The surface that our starting nanobody covers combines helix, strand and the loops beside them, with hydrophobic patches lying among charged side chains. It belongs to a DUF1543 domain-containing protein from an unclassified Rickettsia, and our sequence may represent just one domain of that protein.

The target: MKFFENQNNNKPKLFIFYLGGKIEKCNIEIHDVIFVVGQTDIEIANKIKEKWIGSIKSLHIDSWFMIENVDGFEIEVNQDKIKSTSNNLFLLI

The starting nanobody: QVQLQESGGGLVQAGGSLRLSCAASGSVENFQLMTWYRQAPGKQREWVATMNSRGSPGYASSVEGRFTLSRDNAKNTVYLQMNSLKPEDTAVYYCNLLYNLEAYWGQGTQVTVSS

Here is the predicted structure of the unmutated complex.
Amino acid sequence: MKFFENQNNNKPKLFIFYLGGKIEKCNIEIHDVIFVVGQTDIEIANKIKEKWIGSIKSLHIDSWFMIENVDGFEIEVNQDKIKSTSNNLFLLI
Amino acid sequence: QVQLQESGGGLVQAGGSLRLSCAASGSVENFQLMTWYRQAPGKQREWVATMNSRGSPGYASSVEGRFTLSRDNAKNTVYLQMNSLKPEDTAVYYCNLLYNLEAYWGQGTQVTVSS
């Protein structure tokens, strides 16, 4: 089980987070599963903040996992952001 | 503002044990994650172990079975028990707290394992 550390030539990694907490003004516990791509703990934390719909004060992370392989196939995150594929357009970093 | 203080580092012979502490300056019972990292000279910072606020731990494969996380909520402190230490465990150990989705870092504590 691995965390926010970049381990391979600064490539972003794909994570699953199981989240729980409460929606503001609602006394009901909610849970969500989110997928996050990131390289640093700050970047990943900001994306969790953007995707979490409950109060941050109530947020708990119940489980987490970095996805490297699925069904025997290696999973790798493409560093090029998809913007347009028409006429070979791409985003340069 | 949360402040973290690591302690418990030192010099130990291979095969020995140390217990590191990471103490928070106030109540952080609703933290999301508490993580130990380490950094050896000339190497990138390496993930060691993480726990959530309910005490569910995860460990790097290089330390699993030798290192154990625990916590004392009354003292706002998380511990890293390091057993069967190897020279490869020599590093500065840092604790990191994710609280209200903000990251807080301690200053680090040196662990040196002699052969």

All structures and binding effects here are computed, and none has been tested experimentally. Numbering runs sequentially along each chain, without an antibody scheme. Each round makes substitutions in the incumbent, the best binder so far, and is judged against it.

## Round 1: P57A

We begin with P57A in CDR2, where the binder's proline makes no lasting contact with the target. The substitution is predicted to be neutral, so we keep the starting design. Alanine makes no lasting contact either. Elsewhere, binder Arg54 and Asn96 gain hydrogen bonds to target His60 and Asp41, while binder Asn52 loses one to the backbone of target Asp62.

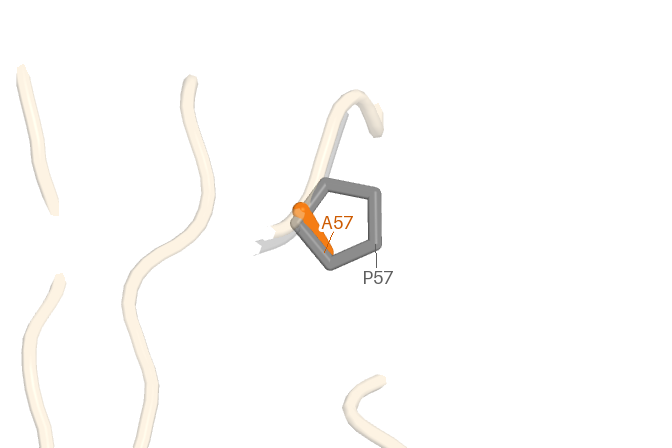
P57A has no target residue near enough to draw; in these close-ups, the old side chain is gray, the new one orange and the target blue. The close-ups each come from a single predicted structure, whose polar contacts are dashed; some don't hold up in repeat predictions, and the text doesn't count them.

## Round 2: N52G and L101W

N52G replaces a CDR2 asparagine that hydrogen-bonds to the backbone of target Ile61 and Asp62 and rests on Trp64. L101W replaces a CDR3 leucine nestled against target Ile48, Lys49, Ile56 and Leu59. Together they are computed to be unfavorable. Glycine holds on to nothing, tryptophan trades target Ile56 for Ala45, and the binder shifts, losing its Gln32 contacts. Either the missing bonds or the added bulk could be responsible.

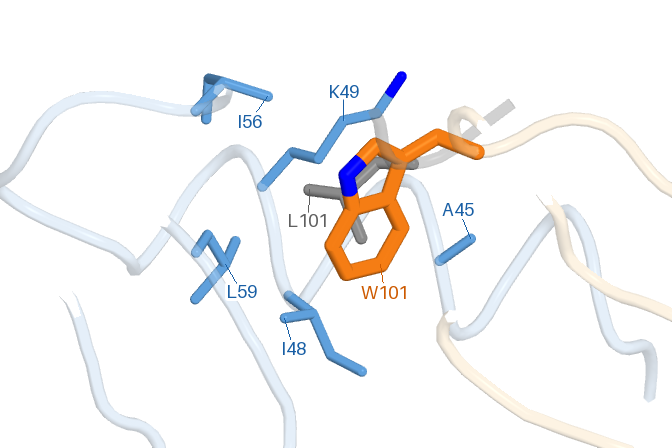
L101W among target Ala45, Ile48, Lys49, Ile56 and Leu59.

## Round 3: Q32T and L33R

Now to CDR1, with Q32T and L33R. The binder's Gln32 hydrogen-bonds to the backbone of target Leu59 and lies against Leu59 and Ile61, while its Leu33 touches target Phe3, Phe4, Ile61 and Trp64. The pair is predicted to be strongly deleterious, leaving no reliable model of the complex. Threonine may be too short to reach the backbone, or arginine's charge may sit poorly on a hydrophobic surface.

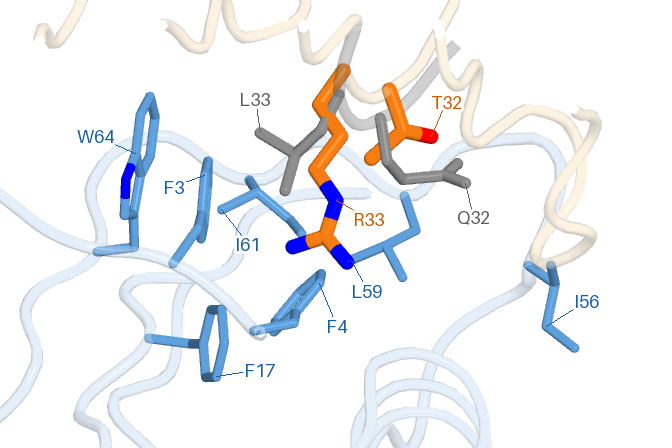
Q32T and L33R, overlaid on the earlier pose, near target Phe3, Leu59, Ile61 and Trp64.

## Round 4: N52S

N52S returns to the binder asparagine that meets target Ile61, Asp62 and Trp64. This substitution is computed to be favorable, giving us a new incumbent. Serine keeps the hydrogen bond to the Ile61 backbone and also settles against that residue, suggesting that a smaller polar group fits this strand more closely. The bonds gained in round 1 reappear, and binder Glu102 loses its salt bridge to target Lys49.

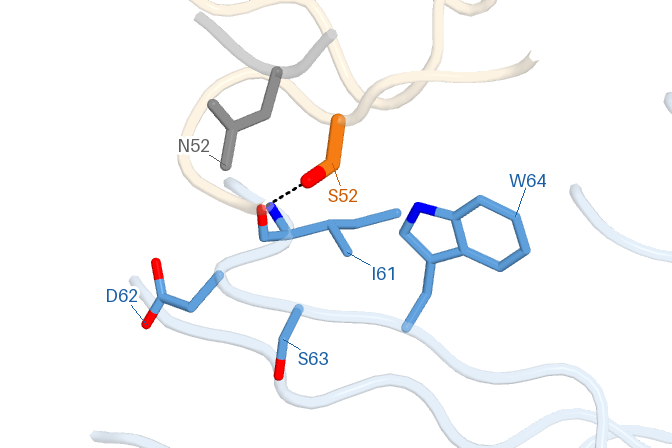
N52S beside target Ile61, Asp62, Ser63 and Trp64.

## Round 5: S52V

With S52V we replace that serine, which both bonds to and touches target Ile61. The predicted effect is strongly deleterious. Valine still touches Ile61 but cannot form the hydrogen bond, and binder Asn30 loses a bond to the backbone of target Lys57. New polar contacts from binder Ser53 and Arg54 do not compensate. We can infer that this spot favors a small hydroxyl-bearing side chain over a branched hydrocarbon.

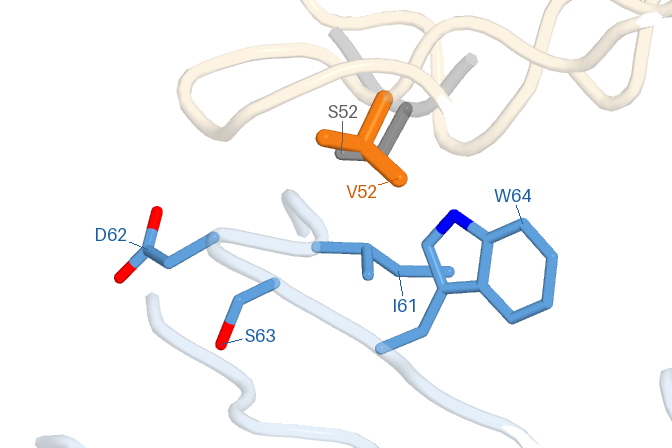
S52V along the target strand from Ile61 to Trp64.

## Round 6: Q32F

Q32F puts an aromatic ring in place of the binder glutamine that bonds to target Leu59 and touches Ile61. It is computed to be highly unfavorable, and no convincing binding arrangement emerges. Phenylalanine might seem suited to such hydrophobic neighbors, but it is bulkier and cannot hydrogen-bond. Glutamine probably works by combining nonpolar contact with a polar tip.

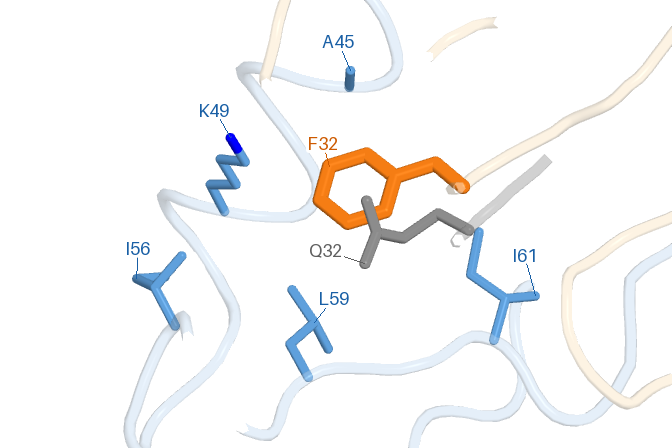
Q32F near target Ile56, Leu59 and Ile61.

## Round 7: N30Q and N100D

N30Q lengthens the CDR1 asparagine bonded to the backbone of target Lys57. N100D adds a charge in CDR3, where asparagine only grazes target Ile56 and Lys57. The combination is predicted to be deleterious. Glutamine loses the bond and merely brushes target Leu59 and His60, while aspartate lies against Ile56. Both the lost bond and a charge beside a hydrophobic residue are plausible costs.

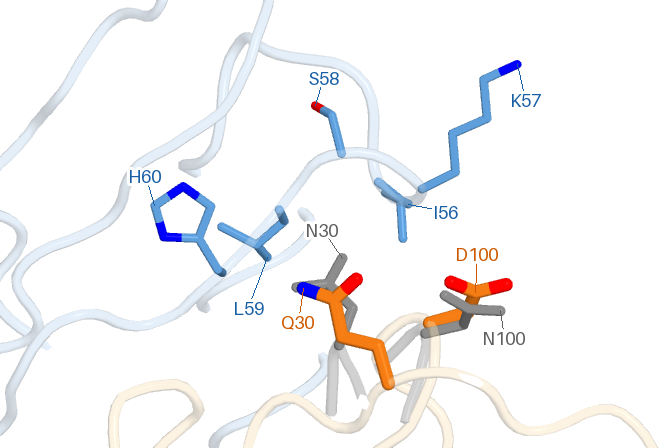
N30Q and N100D by the target segment from Ile56 to His60.

## Round 8: S53W and N100I

Next come S53W and N100I, at binder positions with only glancing contacts: Ser53 with target His60 and Ile61, and Asn100 with Ile56 and Lys57. This pair is computed to be very unfavorable. Tryptophan just skims Ile61, isoleucine just skims Ile56, and binder Asn30 loses its backbone bond. The added hydrophobic surface apparently finds little to cover, though these small contact changes hardly explain so large a drop.

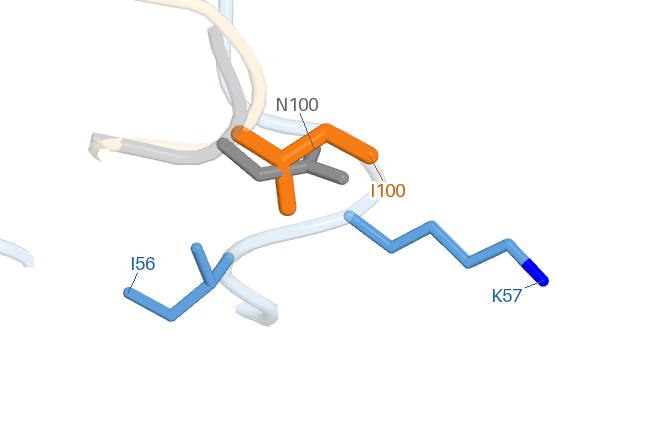
N100I beside target Ile56 and Lys57.

## Round 9: N30F

N30F changes only the binder asparagine bonded to target Lys57. Its effect is predicted to be deleterious. The ring sits loosely by target Lys57, Ser58 and Leu59, and although binder Ser53 gains bonds to target Ile61, binder Asn96 loses its bond to Asp41. Since glutamine also missed the Lys57 backbone, both length and polarity seem to matter at position 30.

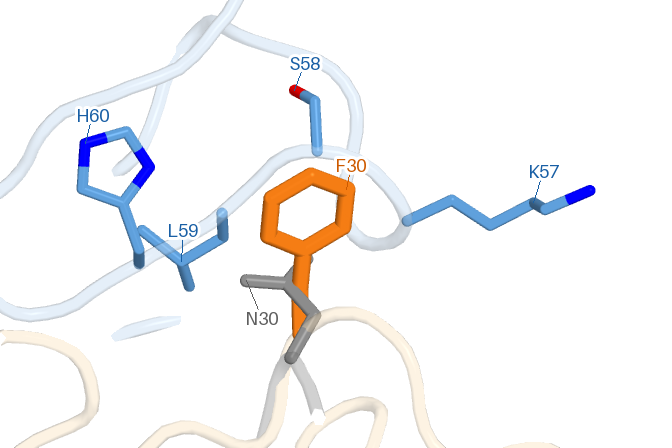
N30F next to target Lys57, Ser58, Leu59 and His60.

## Round 10: S56N and L98I

S56N alters a CDR2 serine in faint contact with target Trp64, and L98I alters a CDR3 leucine resting on target Ala45. The result is predicted to be neutral, and the incumbent stays. Asparagine hydrogen-bonds with Trp64, while isoleucine touches both Ala45 and Asp41. Binder Tyr37 replaces Asn96 as the partner of target Asp41, and the Glu102 salt bridge returns. A busier interface need not bring a predicted gain.

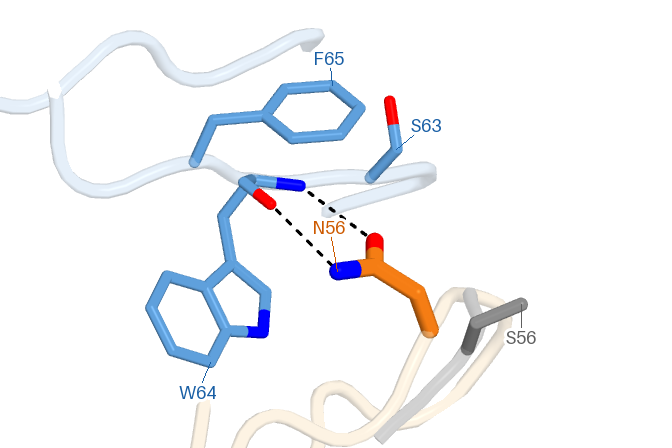
S56N beside target Ser63, Trp64 and Phe65.

## Round 11: L33D

In the incumbent, binder Leu33 lies against target Phe3 and Ile61, and L33D puts an acid there. This is computed to be unfavorable. The binder adopts a different pose, with aspartate bonded to the backbone of target Met1. The likely reason, consistent with arginine in round 3, is that this hydrophobic patch accommodates charge poorly.

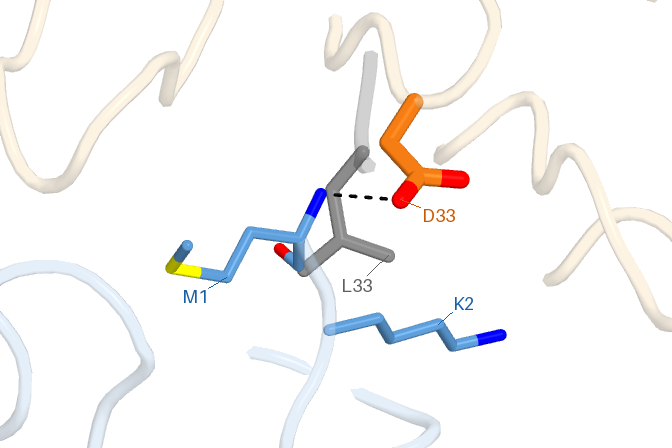
L33D near target Met1 and Lys2, with the old binder overlaid on the new pose.

## Round 12: R54Y and S56M

R54Y removes a CDR2 arginine that hydrogen-bonds to target His60 and touches His60 and Asp62. S56M replaces the binder serine at the edge of target Trp64. Together, they are predicted to be deleterious. Tyrosine keeps only an unbonded contact with His60, methionine still scarcely reaches Trp64, and binder Asn30 loses its bond. Removing a positive charge near Asp62 may contribute, but we cannot separate the two substitutions.

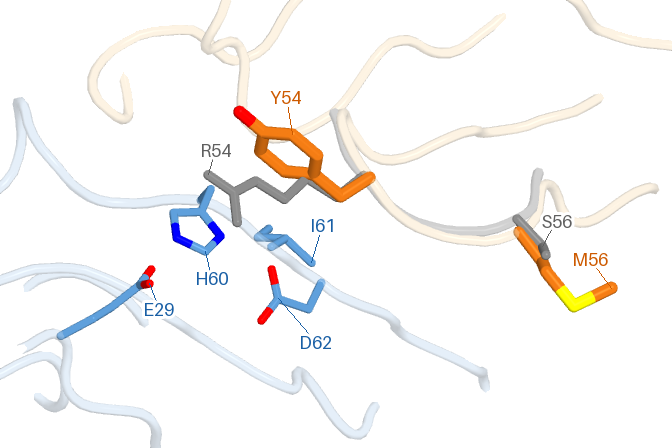
R54Y and S56M with target Glu29, His60, Ile61 and Asp62.

## Round 13: L98G

L98G strips away the binder side chain resting on target Ala45. The computed effect is sharply unfavorable, with no dependable pose for the complex. Isoleucine was tolerated here in round 10, so hydrophobic bulk probably matters, whether to cover the target's helix or to hold CDR3 in shape.

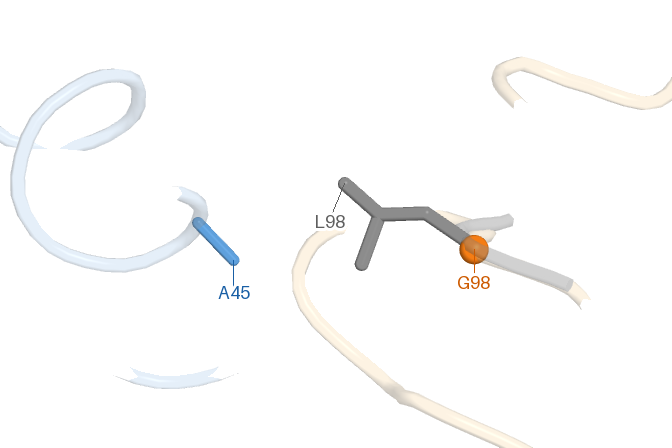
L98G, overlaid on the earlier pose, opposite target Ala45.

## Round 14: Q32P and L101F

Q32P replaces the binder glutamine on target Leu59 and Ile61, and L101F replaces the leucine among target Ile48, Lys49, Ile56 and Leu59. These are predicted to be severely deleterious, and the binder cannot be placed with confidence. Proline cannot supply glutamine's hydrogen bond, and phenylalanine may crowd the leucine's site. Position 32 alone could account for this, given round 6.

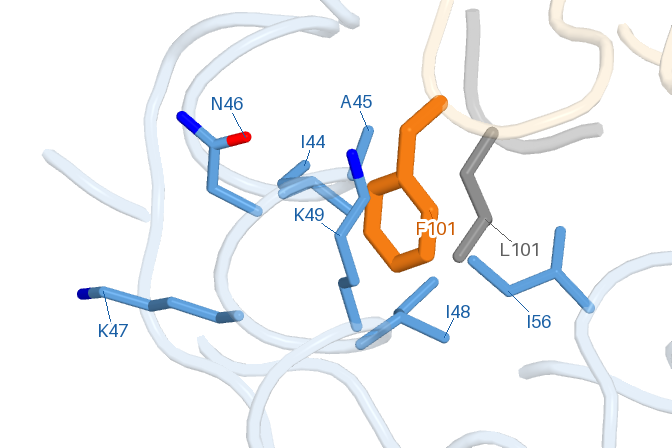
L101F, overlaid on the earlier pose, near target Ala45, Ile48, Lys49 and Ile56.

## Round 15: P57A

We meet P57A again, now in a binder carrying Ser52, with the proline still making no lasting target contact. The substitution is predicted to be beneficial and is carried forward. Alanine only brushes target Trp64, but binder Trp47 now leans on that residue and binder Ser56 bonds to its backbone. Removing proline may let CDR2 settle against the strand, an effect that, judging from round 1, seems to depend on position 52.

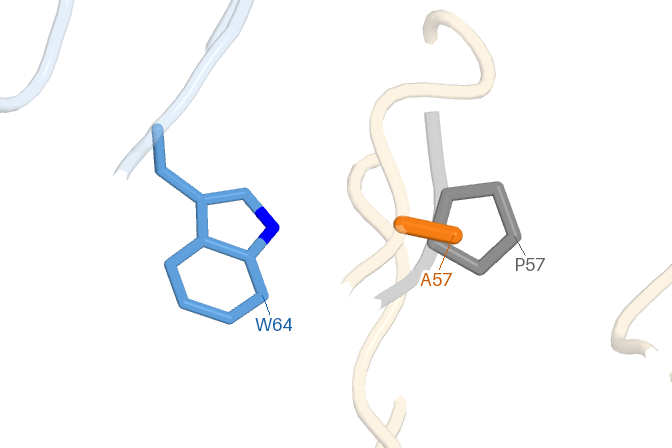
P57A near target Trp64.

## Round 16: M34L and A103S

M34L in CDR1 and A103S in CDR3 both change binder residues that have no persistent target contact. The pair is computed to be favorable and becomes the incumbent. Ser103 hydrogen-bonds to target Asp41, a natural partner for a hydroxyl. Leu34 stays out of contact, although its neighbor Leu33 now reaches target Phe17. The gain could come from the new bond, a subtle repositioning of CDR1, or both.

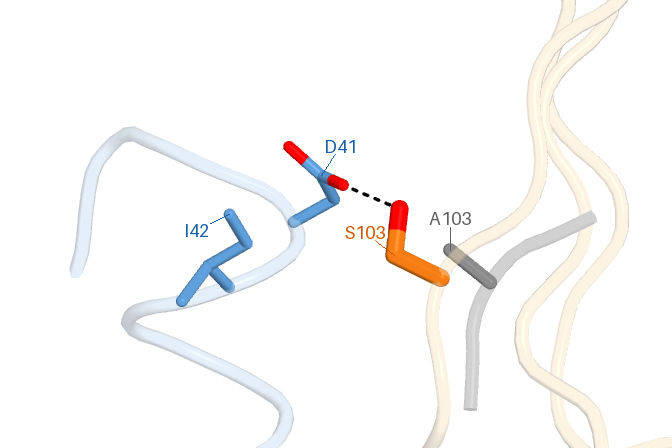
A103S beside target Asp41 and Ile42.

## Round 17: A57V and L101D

A57V enlarges the binder alanine that brushes target Trp64. L101D puts an acid in place of the leucine touching target Ala45, Ile48, Lys49, Ile56 and Leu59. This combination is predicted to be strongly deleterious and yields no trustworthy complex. Even with Lys49 nearby, burying a charge among hydrophobic residues is probably costly, though valine may also disturb CDR2.

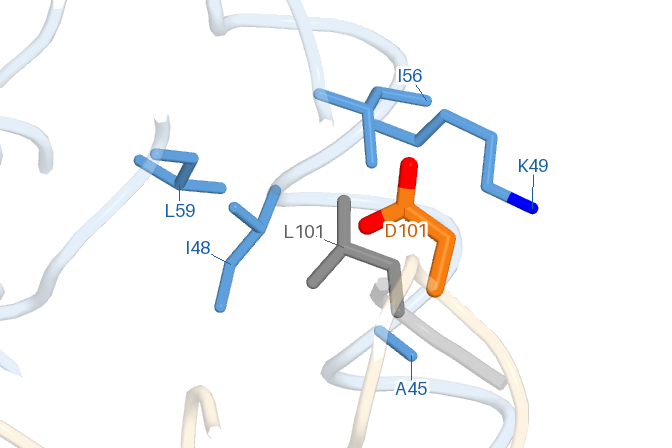
L101D, overlaid on the earlier pose, among target Ala45, Ile48, Lys49, Ile56 and Leu59.

## The resulting design

The best design overall comes from round 16 and carries M34L, N52S, P57A and A103S. Its interface is modeled with confidence, and it is predicted to be a large improvement on the start.

Its sequence: QVQLQESGGGLVQAGGSLRLSCAASGSVENFQLLTWYRQAPGKQREWVATMSSRGSAGYASSVEGRFTLSRDNAKNTVYLQMNSLKPEDTAVYYCNLLYNLESYWGQGTQVTVSS

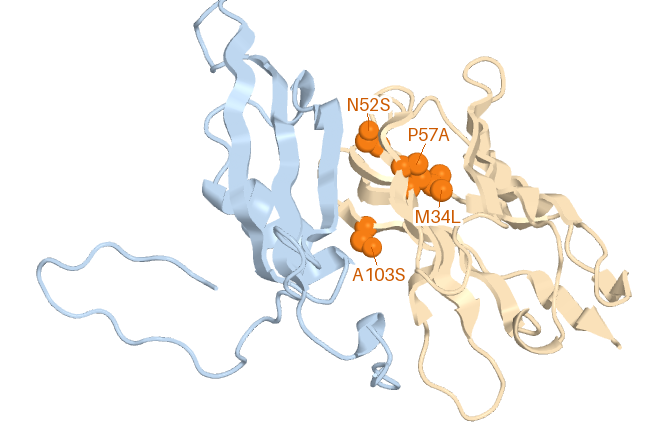
The whole final complex, with the target pale blue, the binder pale orange and the side chains changed from the start as orange spheres.

So what does this target want? The predictions favor aliphatic side chains on its hydrophobic patches: binder Leu33 on target Phe17 and Ile61, binder Leu98 on target Ala45, and binder Leu101 in the site running from target Ala45 to Leu59. Binder Trp47 and Thr50 cover target Trp64.

Around these, they favor polar groups of the right length to reach the target's backbone: binder Asn30 for Lys57, Gln32 for Leu59, Ser52 for Ile61 and Ser56 for Trp64, with alanine at binder position 57 alongside. The target's acids find partners too, Asp62 in binder Arg54, and Asp41 in binder Asn96 and Ser103.

The predictions argue against replacing Gln32 or Asn30, putting valine at 52, emptying position 98 or adding charge at 33. Aromatic or acidic residues at 101, and extra hydrophobic bulk at the rim, also look unpromising, although that evidence comes mostly from paired substitutions.